# Nanobody variants against Spirabiliibacterium acylphosphatase

Target, acylphosphatase from Spirabiliibacterium: MTLTTQFTVFGRVQGVGFRYFTWQKAMQLGLLGTVRNLSDGSVLIIARGTQTQLDTLSQWLKAGGPRSARIDTLQEHPFTGEFPFQTFKIT

Starting nanobody (both chains numbered sequentially): QVQLQESGGGLVQAGGSLRLSCAASGTTFKVEYMGWYRQAPGKEREFVATITWTGKTYYADSVKGRFTISRDNAKNTVYLQMNSLKPEDTAVYYCAVVIRINPSIRIYKMYWGQGTQVTVSS

All structures described here, and all gains, losses and ties, came from computation rather than measurement.

## T to Y at position 50, R to N at 106, I to V at 107, K to Q at 109

These mutations weakened the modelled interaction, and the starting design remained the parent. In CDR3, N106 kept the backbone hydrogen bond to target E76 but lacked arginine's salt bridge, while V107 still rested against target Q75. Q109 gained hydrogen bonds to target D72 and T73, and Y50 in CDR2 lay more fully against target A63. The lost charge pairing may have outweighed these additions.

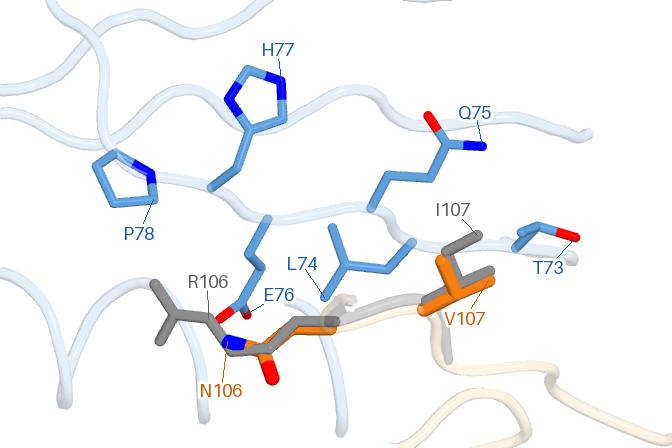
R to N at 106 and I to V at 107 beside target T73 to P78, with old side chains gray, new ones orange and target residues blue. These views use one predicted model apiece and draw its polar contacts as dashes; the text follows the consensus of the predictions, so the two can differ.

## Y to P at position 33, Y to M at 58, V to T at 98, Y to H at 108

The modelled interaction became far weaker, with no reliable binding arrangement. In the parent, binder Y33, V98 and Y108 all lay against target K62, whereas Y58 only grazed target Q59. Changing these neighbors of K62 together may have disrupted the packing around its long hydrocarbon stem.

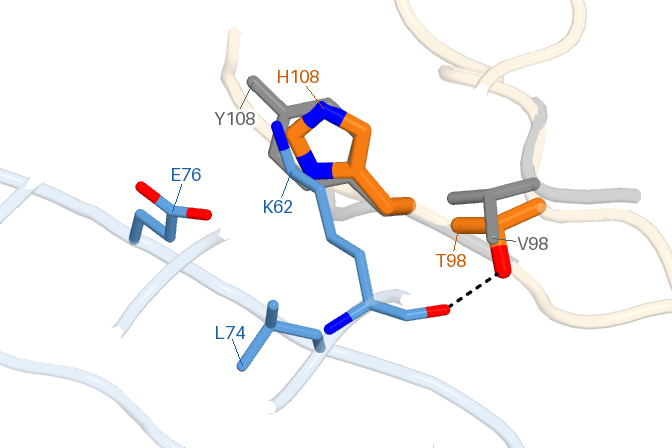
Y to H at 108 and V to T at 98, with target K62, L74 and E76.

## Y to V at position 33

This CDR1 mutation strengthened the modelled interaction, and the variant became the parent. Tyrosine had contacted target Q59 and K62; valine kept only K62. Binder T50 settled against target A63, while binder M110 lost its packing with target I71. Removing the bulky ring may have let the nanobody sit more comfortably against the target helix.

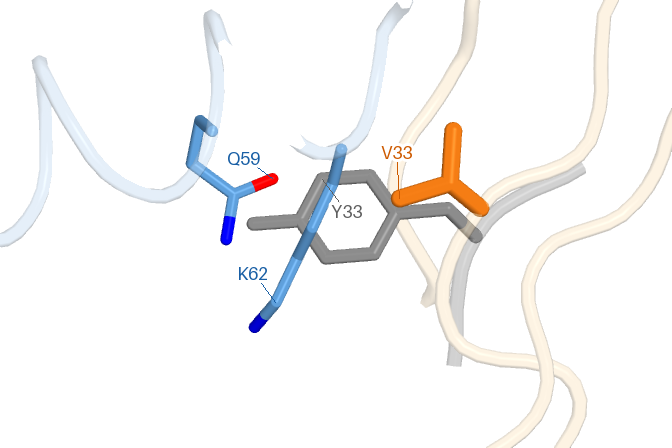
Y to V at 33, with target Q59 and K62.

## T to A at position 50, T to W at 52, I to W at 107, Y to N at 108

A much weaker modelled interaction resulted, and no dependable complex emerged. The parent's Y108 had spanned target K62, L74 and E76, a surface that asparagine is too short to cover. Tryptophans at binder 52 and 107 also added bulk near target Q59 and Q75, respectively. Either effect could have contributed.

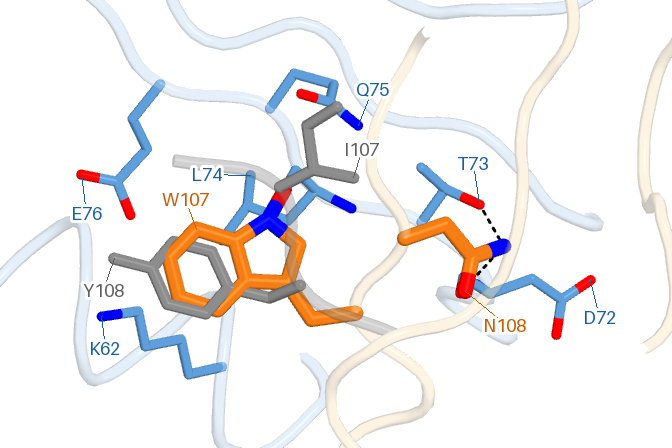
Y to N at 108 and I to W at 107, with target K62 and D72 to E76.

## T to A at position 50, I to Q at 107, K to P at 109

The modelled interaction grew stronger, and all three mutations were carried forward. Binder A50 preserved the contact with target A63 using a smaller side chain, and binder Y58 gained packing against target W60. Q107 reached target T73 as well as Q75, while P109, like the lysine, only brushed target D72 and T73. A closer fit at the helix or wider coverage of the strand could explain the gain.

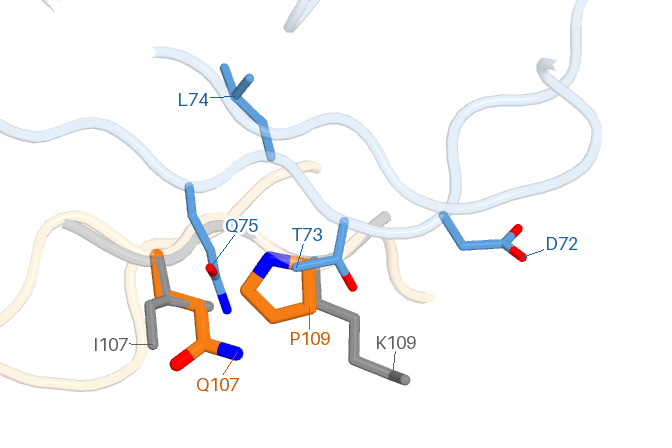
I to Q at 107 and K to P at 109, with target D72 to Q75.

## V to L at position 98

Alone, this CDR3 mutation left the modelled interaction far weaker and the binding position uncertain. Valine had sat against target K62. Leucine is similarly nonpolar but reaches farther, which this parent may not have accommodated.

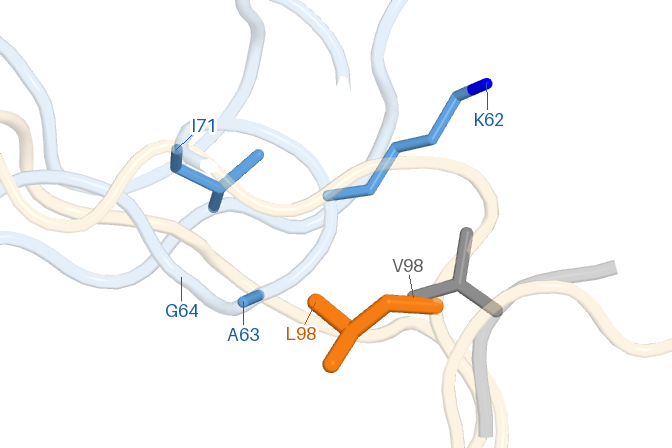
V to L at 98, overlaid on the parent's pose, with target K62, A63, G64 and I71.

## A to T at position 50

Restoring threonine made the modelled interaction weaker, so alanine was retained. Binder T50 still contacted target A63 and added a hydrogen bond to its backbone, and binder M110 gained packing with target D72. These additions did not explain the loss; the cost of burying a larger, polar side chain might.

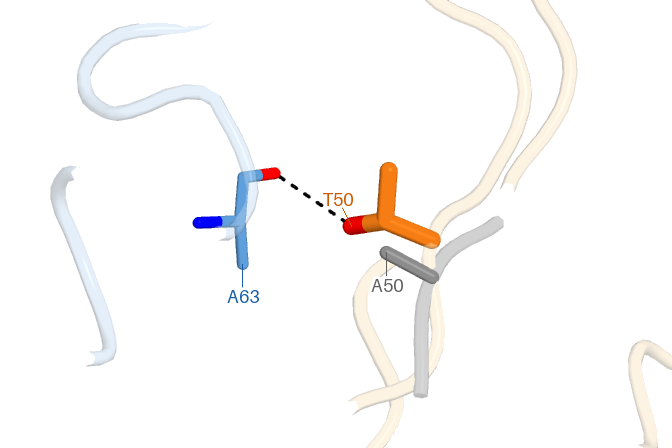
A to T at 50, with target A63.

## V to M at position 98, P to D at 109, M to V at 110

With these CDR3 mutations, the modelled interaction weakened. M98 maintained the contact with target K62, and V110 kept the backbone hydrogen bond to target D72 while also packing against it. Binder D109 and Q107 gained hydrogen bonds to target T73 and Q75, respectively. The contacts offered no clear cause, although an aspartate near target D72 could have been electrostatically unfavorable.

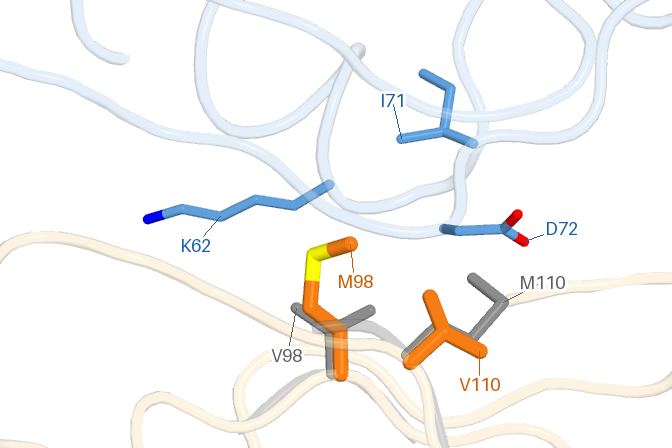
M to V at 110 and V to M at 98, with target K62, I71 and D72.

## V to I at position 33, R to W at 106, Y to F at 108, P to L at 109

The modelled interaction was greatly weakened, and the nanobody could not be placed reliably. Tryptophan could not reproduce R106's salt bridge to target E76. Isoleucine added bulk where V33 had met target K62 and A63, and F108 lacked tyrosine's hydroxyl. Their separate effects were unresolved.

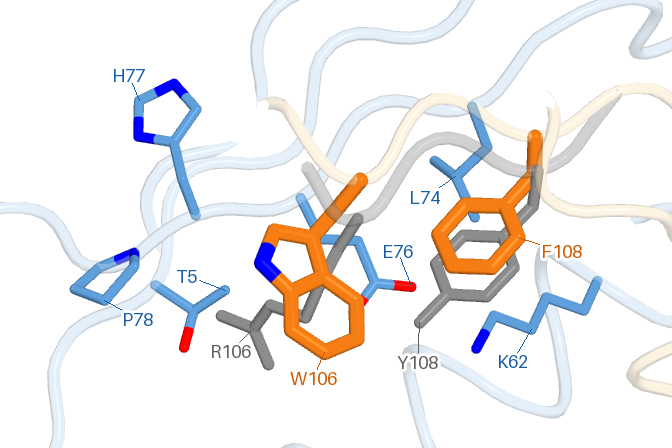
Y to F at 108 and R to W at 106, with target T5, K62, L74 and E76 to P78.

## A to L at position 50, T to Y at 52, R to K at 106

This variant had a far weaker modelled interaction and no credible docked structure. Lysine preserved the positive charge that had paired with target E76, so suspicion fell more on CDR2. There, much larger side chains replaced A50 against target A63 and T52 near target Q59, possibly crowding the helix.

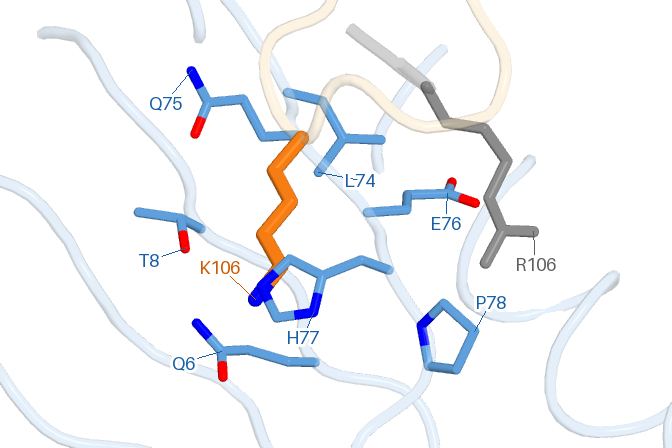
R to K at 106, overlaid on the parent's pose, with target Q6, T8 and L74 to P78.

## T to R at position 54, K to N at 56, Y to G at 58, Y to F at 108

The modelled interaction weakened sharply, leaving the complex poorly defined. Binder T54 and K56 in CDR2 had only skimmed the target, but Y58 had covered target W60 and A63. Glycine removed that aromatic surface entirely, a plausible contributor alongside the hydroxyl lost at binder 108.

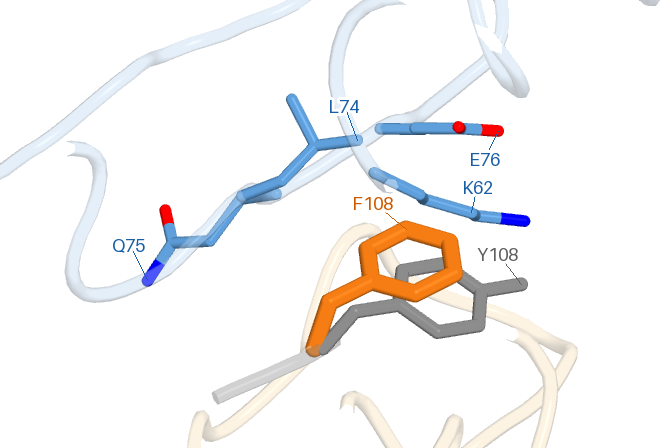
Y to F at 108, overlaid on the parent's pose, with target K62 and L74 to E76.

## T to P at position 52, R to G at 106, P to I at 109

A large weakening of the modelled interaction followed, with no trustworthy orientation. Binder positions 52 and 109 had made only marginal contacts, whereas R106 had engaged target E76 through both backbone and side chain. Glycine eliminated the charge and may have loosened CDR3, while proline could have distorted CDR2.

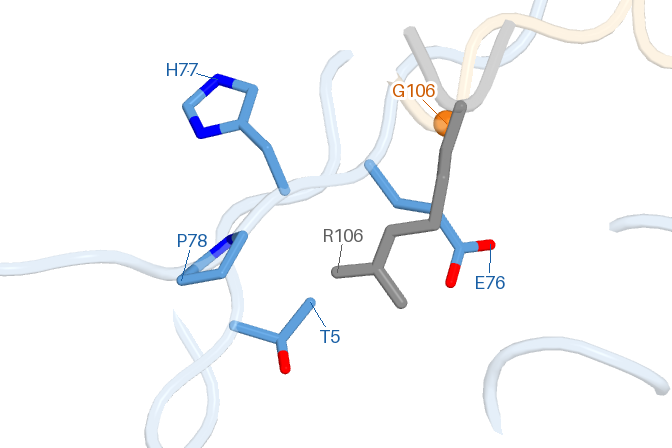
R to G at 106, with target T5 and E76 to P78.

## V to L at position 98, Q to I at 107, Y to F at 108, M to R at 110

The modelled interaction was much weaker, and no convincing complex was obtained. The variant included L98, already unfavorable alone in this parent. It also placed a charged side chain at binder 110, whose backbone had paired with target D72, and altered the CDR3 residues facing target T73 to E76. Whether these added to leucine's effect was unknown.

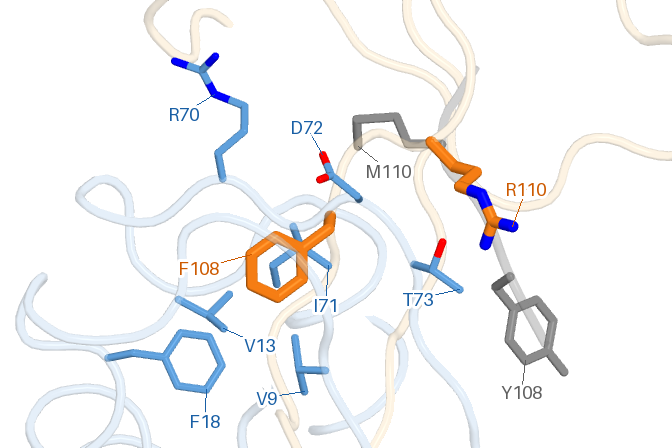
Y to F at 108 and M to R at 110, overlaid on the parent's pose, with target V9, V13, F18 and R70 to T73.

## Y to F at position 58, V to L at 98, Q to I at 107, P to K at 109

Together these mutations strengthened the modelled interaction, giving a new parent. F58 kept the packing with target W60 and A63, suggesting that the ring sufficed without a hydroxyl. L98 lay against target K62, and binder M110 gained packing with target D72. I107 contacted target Q75 but no longer T73, and K109 remained peripheral.

Leucine's effect at 98 therefore appeared to depend on the accompanying residues, although the contacts did not reveal how. Positions 107 and 109 had returned to their starting identities.

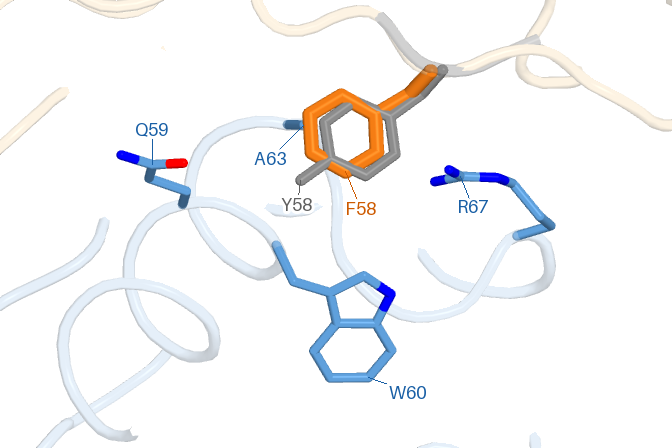
Y to F at 58, with target Q59, W60, A63 and R67.

## A to T at position 50, I to V at 101, I to L at 105, M to N at 110

This combination gave a weaker modelled interaction. Binder T50 again hydrogen-bonded to the backbone of target A63, and N110 added a bond to that of target I71 while retaining the D72 contacts. CDR3 positions 101 and 105 had no persistent target contact before or after. However, a salt bridge between binder E32 and target K62 disappeared. That loss and the previously unfavorable threonine were both plausible causes.

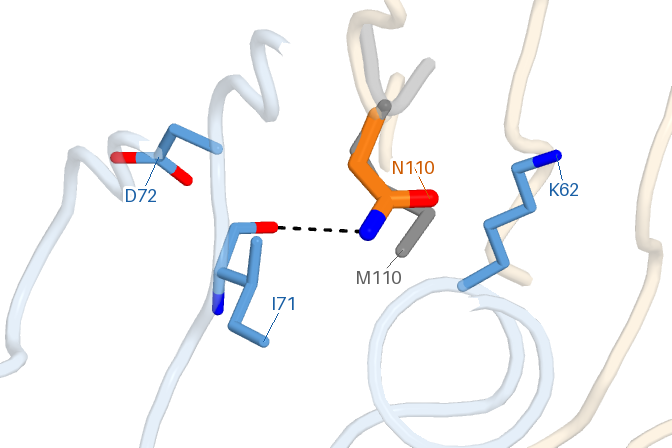
M to N at 110, with target K62, I71 and D72.

## K to L at position 56

The modelled interaction was essentially unchanged, and the parent was kept. In CDR2, lysine had only grazed target T56 and Q59, whereas leucine packed against Q59. Extra nonpolar contact with this polar helix residue apparently offered little.

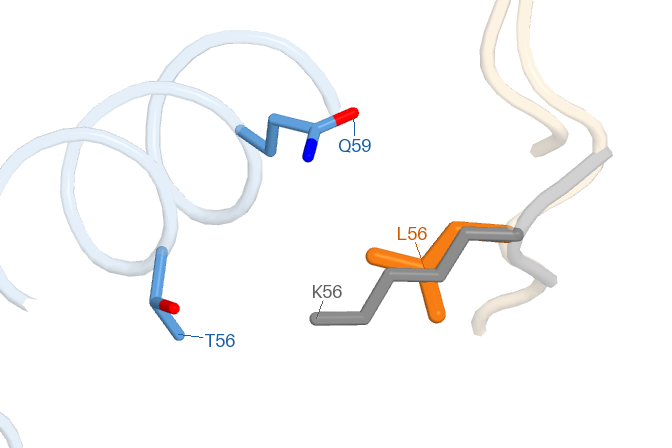
K to L at 56, with target T56 and Q59.

## E to Y at position 32, I to N at 107, Y to M at 108

These mutations made the modelled interaction far weaker, without a well-defined binding mode. They removed both the carboxylate of E32 in CDR1, which had paired with target K62, and the ring and hydroxyl of Y108, which in this parent also hydrogen-bonded to K62. Losing these polar partners probably mattered, though the replacement of I107 against target Q75 could also have contributed.

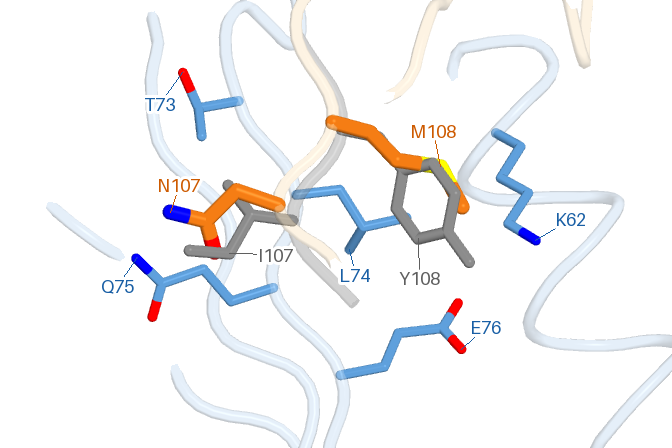
Y to M at 108 and I to N at 107, overlaid on the parent's pose, with target K62 and T73 to E76.

## R to L at position 100, I to V at 101, Y to F at 108

The modelled interaction became weaker. F108 preserved the packing with target K62, L74 and E76 and the backbone bond to L74, but lost the hydrogen bond to K62. Binder R106 also came close to K62, juxtaposing positive charges. CDR3 positions 100 and 101 made no lasting target contact in either design, which pointed toward the missing hydroxyl without excluding an effect on loop shape.

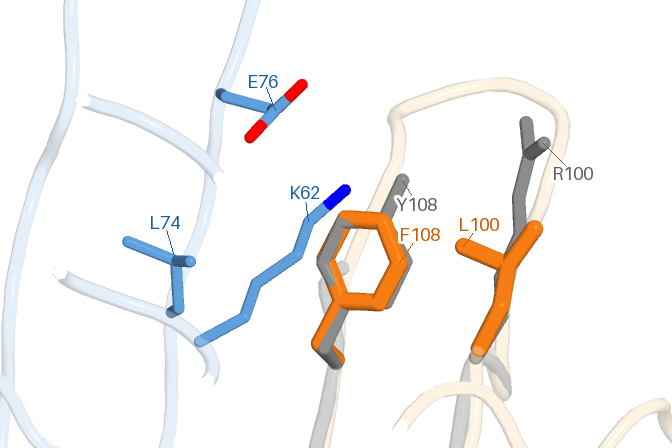
Y to F at 108 and R to L at 100, with target K62, L74 and E76.

## Final design

The best design differed from the start by Y to V at position 33, T to A at 50, Y to F at 58 and V to L at 98. Its modelled interaction was far stronger than the starting one, and its interface was predicted with confidence.

Final sequence: QVQLQESGGGLVQAGGSLRLSCAASGTTFKVEVMGWYRQAPGKEREFVAAITWTGKTFYADSVKGRFTISRDNAKNTVYLQMNSLKPEDTAVYYCAVLIRINPSIRIYKMYWGQGTQVTVSS

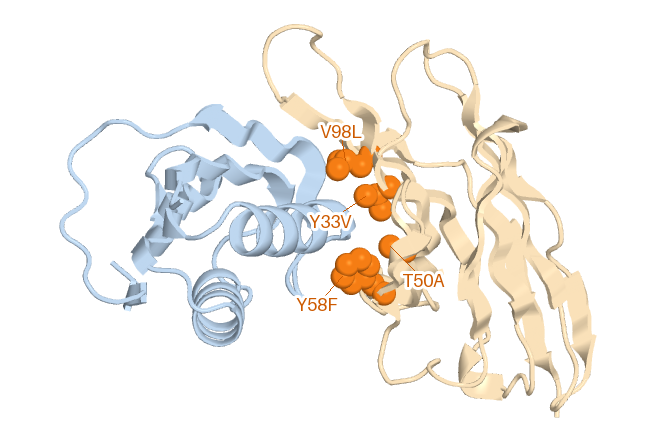
The final complex, with the target pale blue, the binder pale orange and side chains differing from the start as orange spheres.

## What the predictions favored

At the target helix, the predictions favored compact nonpolar side chains at binder 33 and 50, near target A63, and an aromatic ring at binder 58 against target W60. Target K62 was best served by nonpolar packing from binder V33 and L98, a salt bridge from E32, and the ring and hydroxyl of Y108. Leucine at 98 was favorable only in combination with other mutations.

Along the target strand, the favored designs paired the backbones of binder 106, 108 and 110 with target E76, L74 and D72, respectively. They kept arginine at 106 for its salt bridge to E76 and methionine at 110, and accepted isoleucine or glutamine at 107 against target Q75. In the final design, binder framework residues F47 and W112 also rested against target R67 and R70.

The predictions argued against threonine or bulkier residues at binder 50 and a return to tyrosine at 33. Every variant replacing E32, R106 or Y108, or enlarging position 52, had a weaker modelled interaction, although each carried other mutations too. Added hydrogen bonds at binder 50, 109 or 110 never accompanied a predicted gain, suggesting that a close fit and preserved charge pairs mattered more.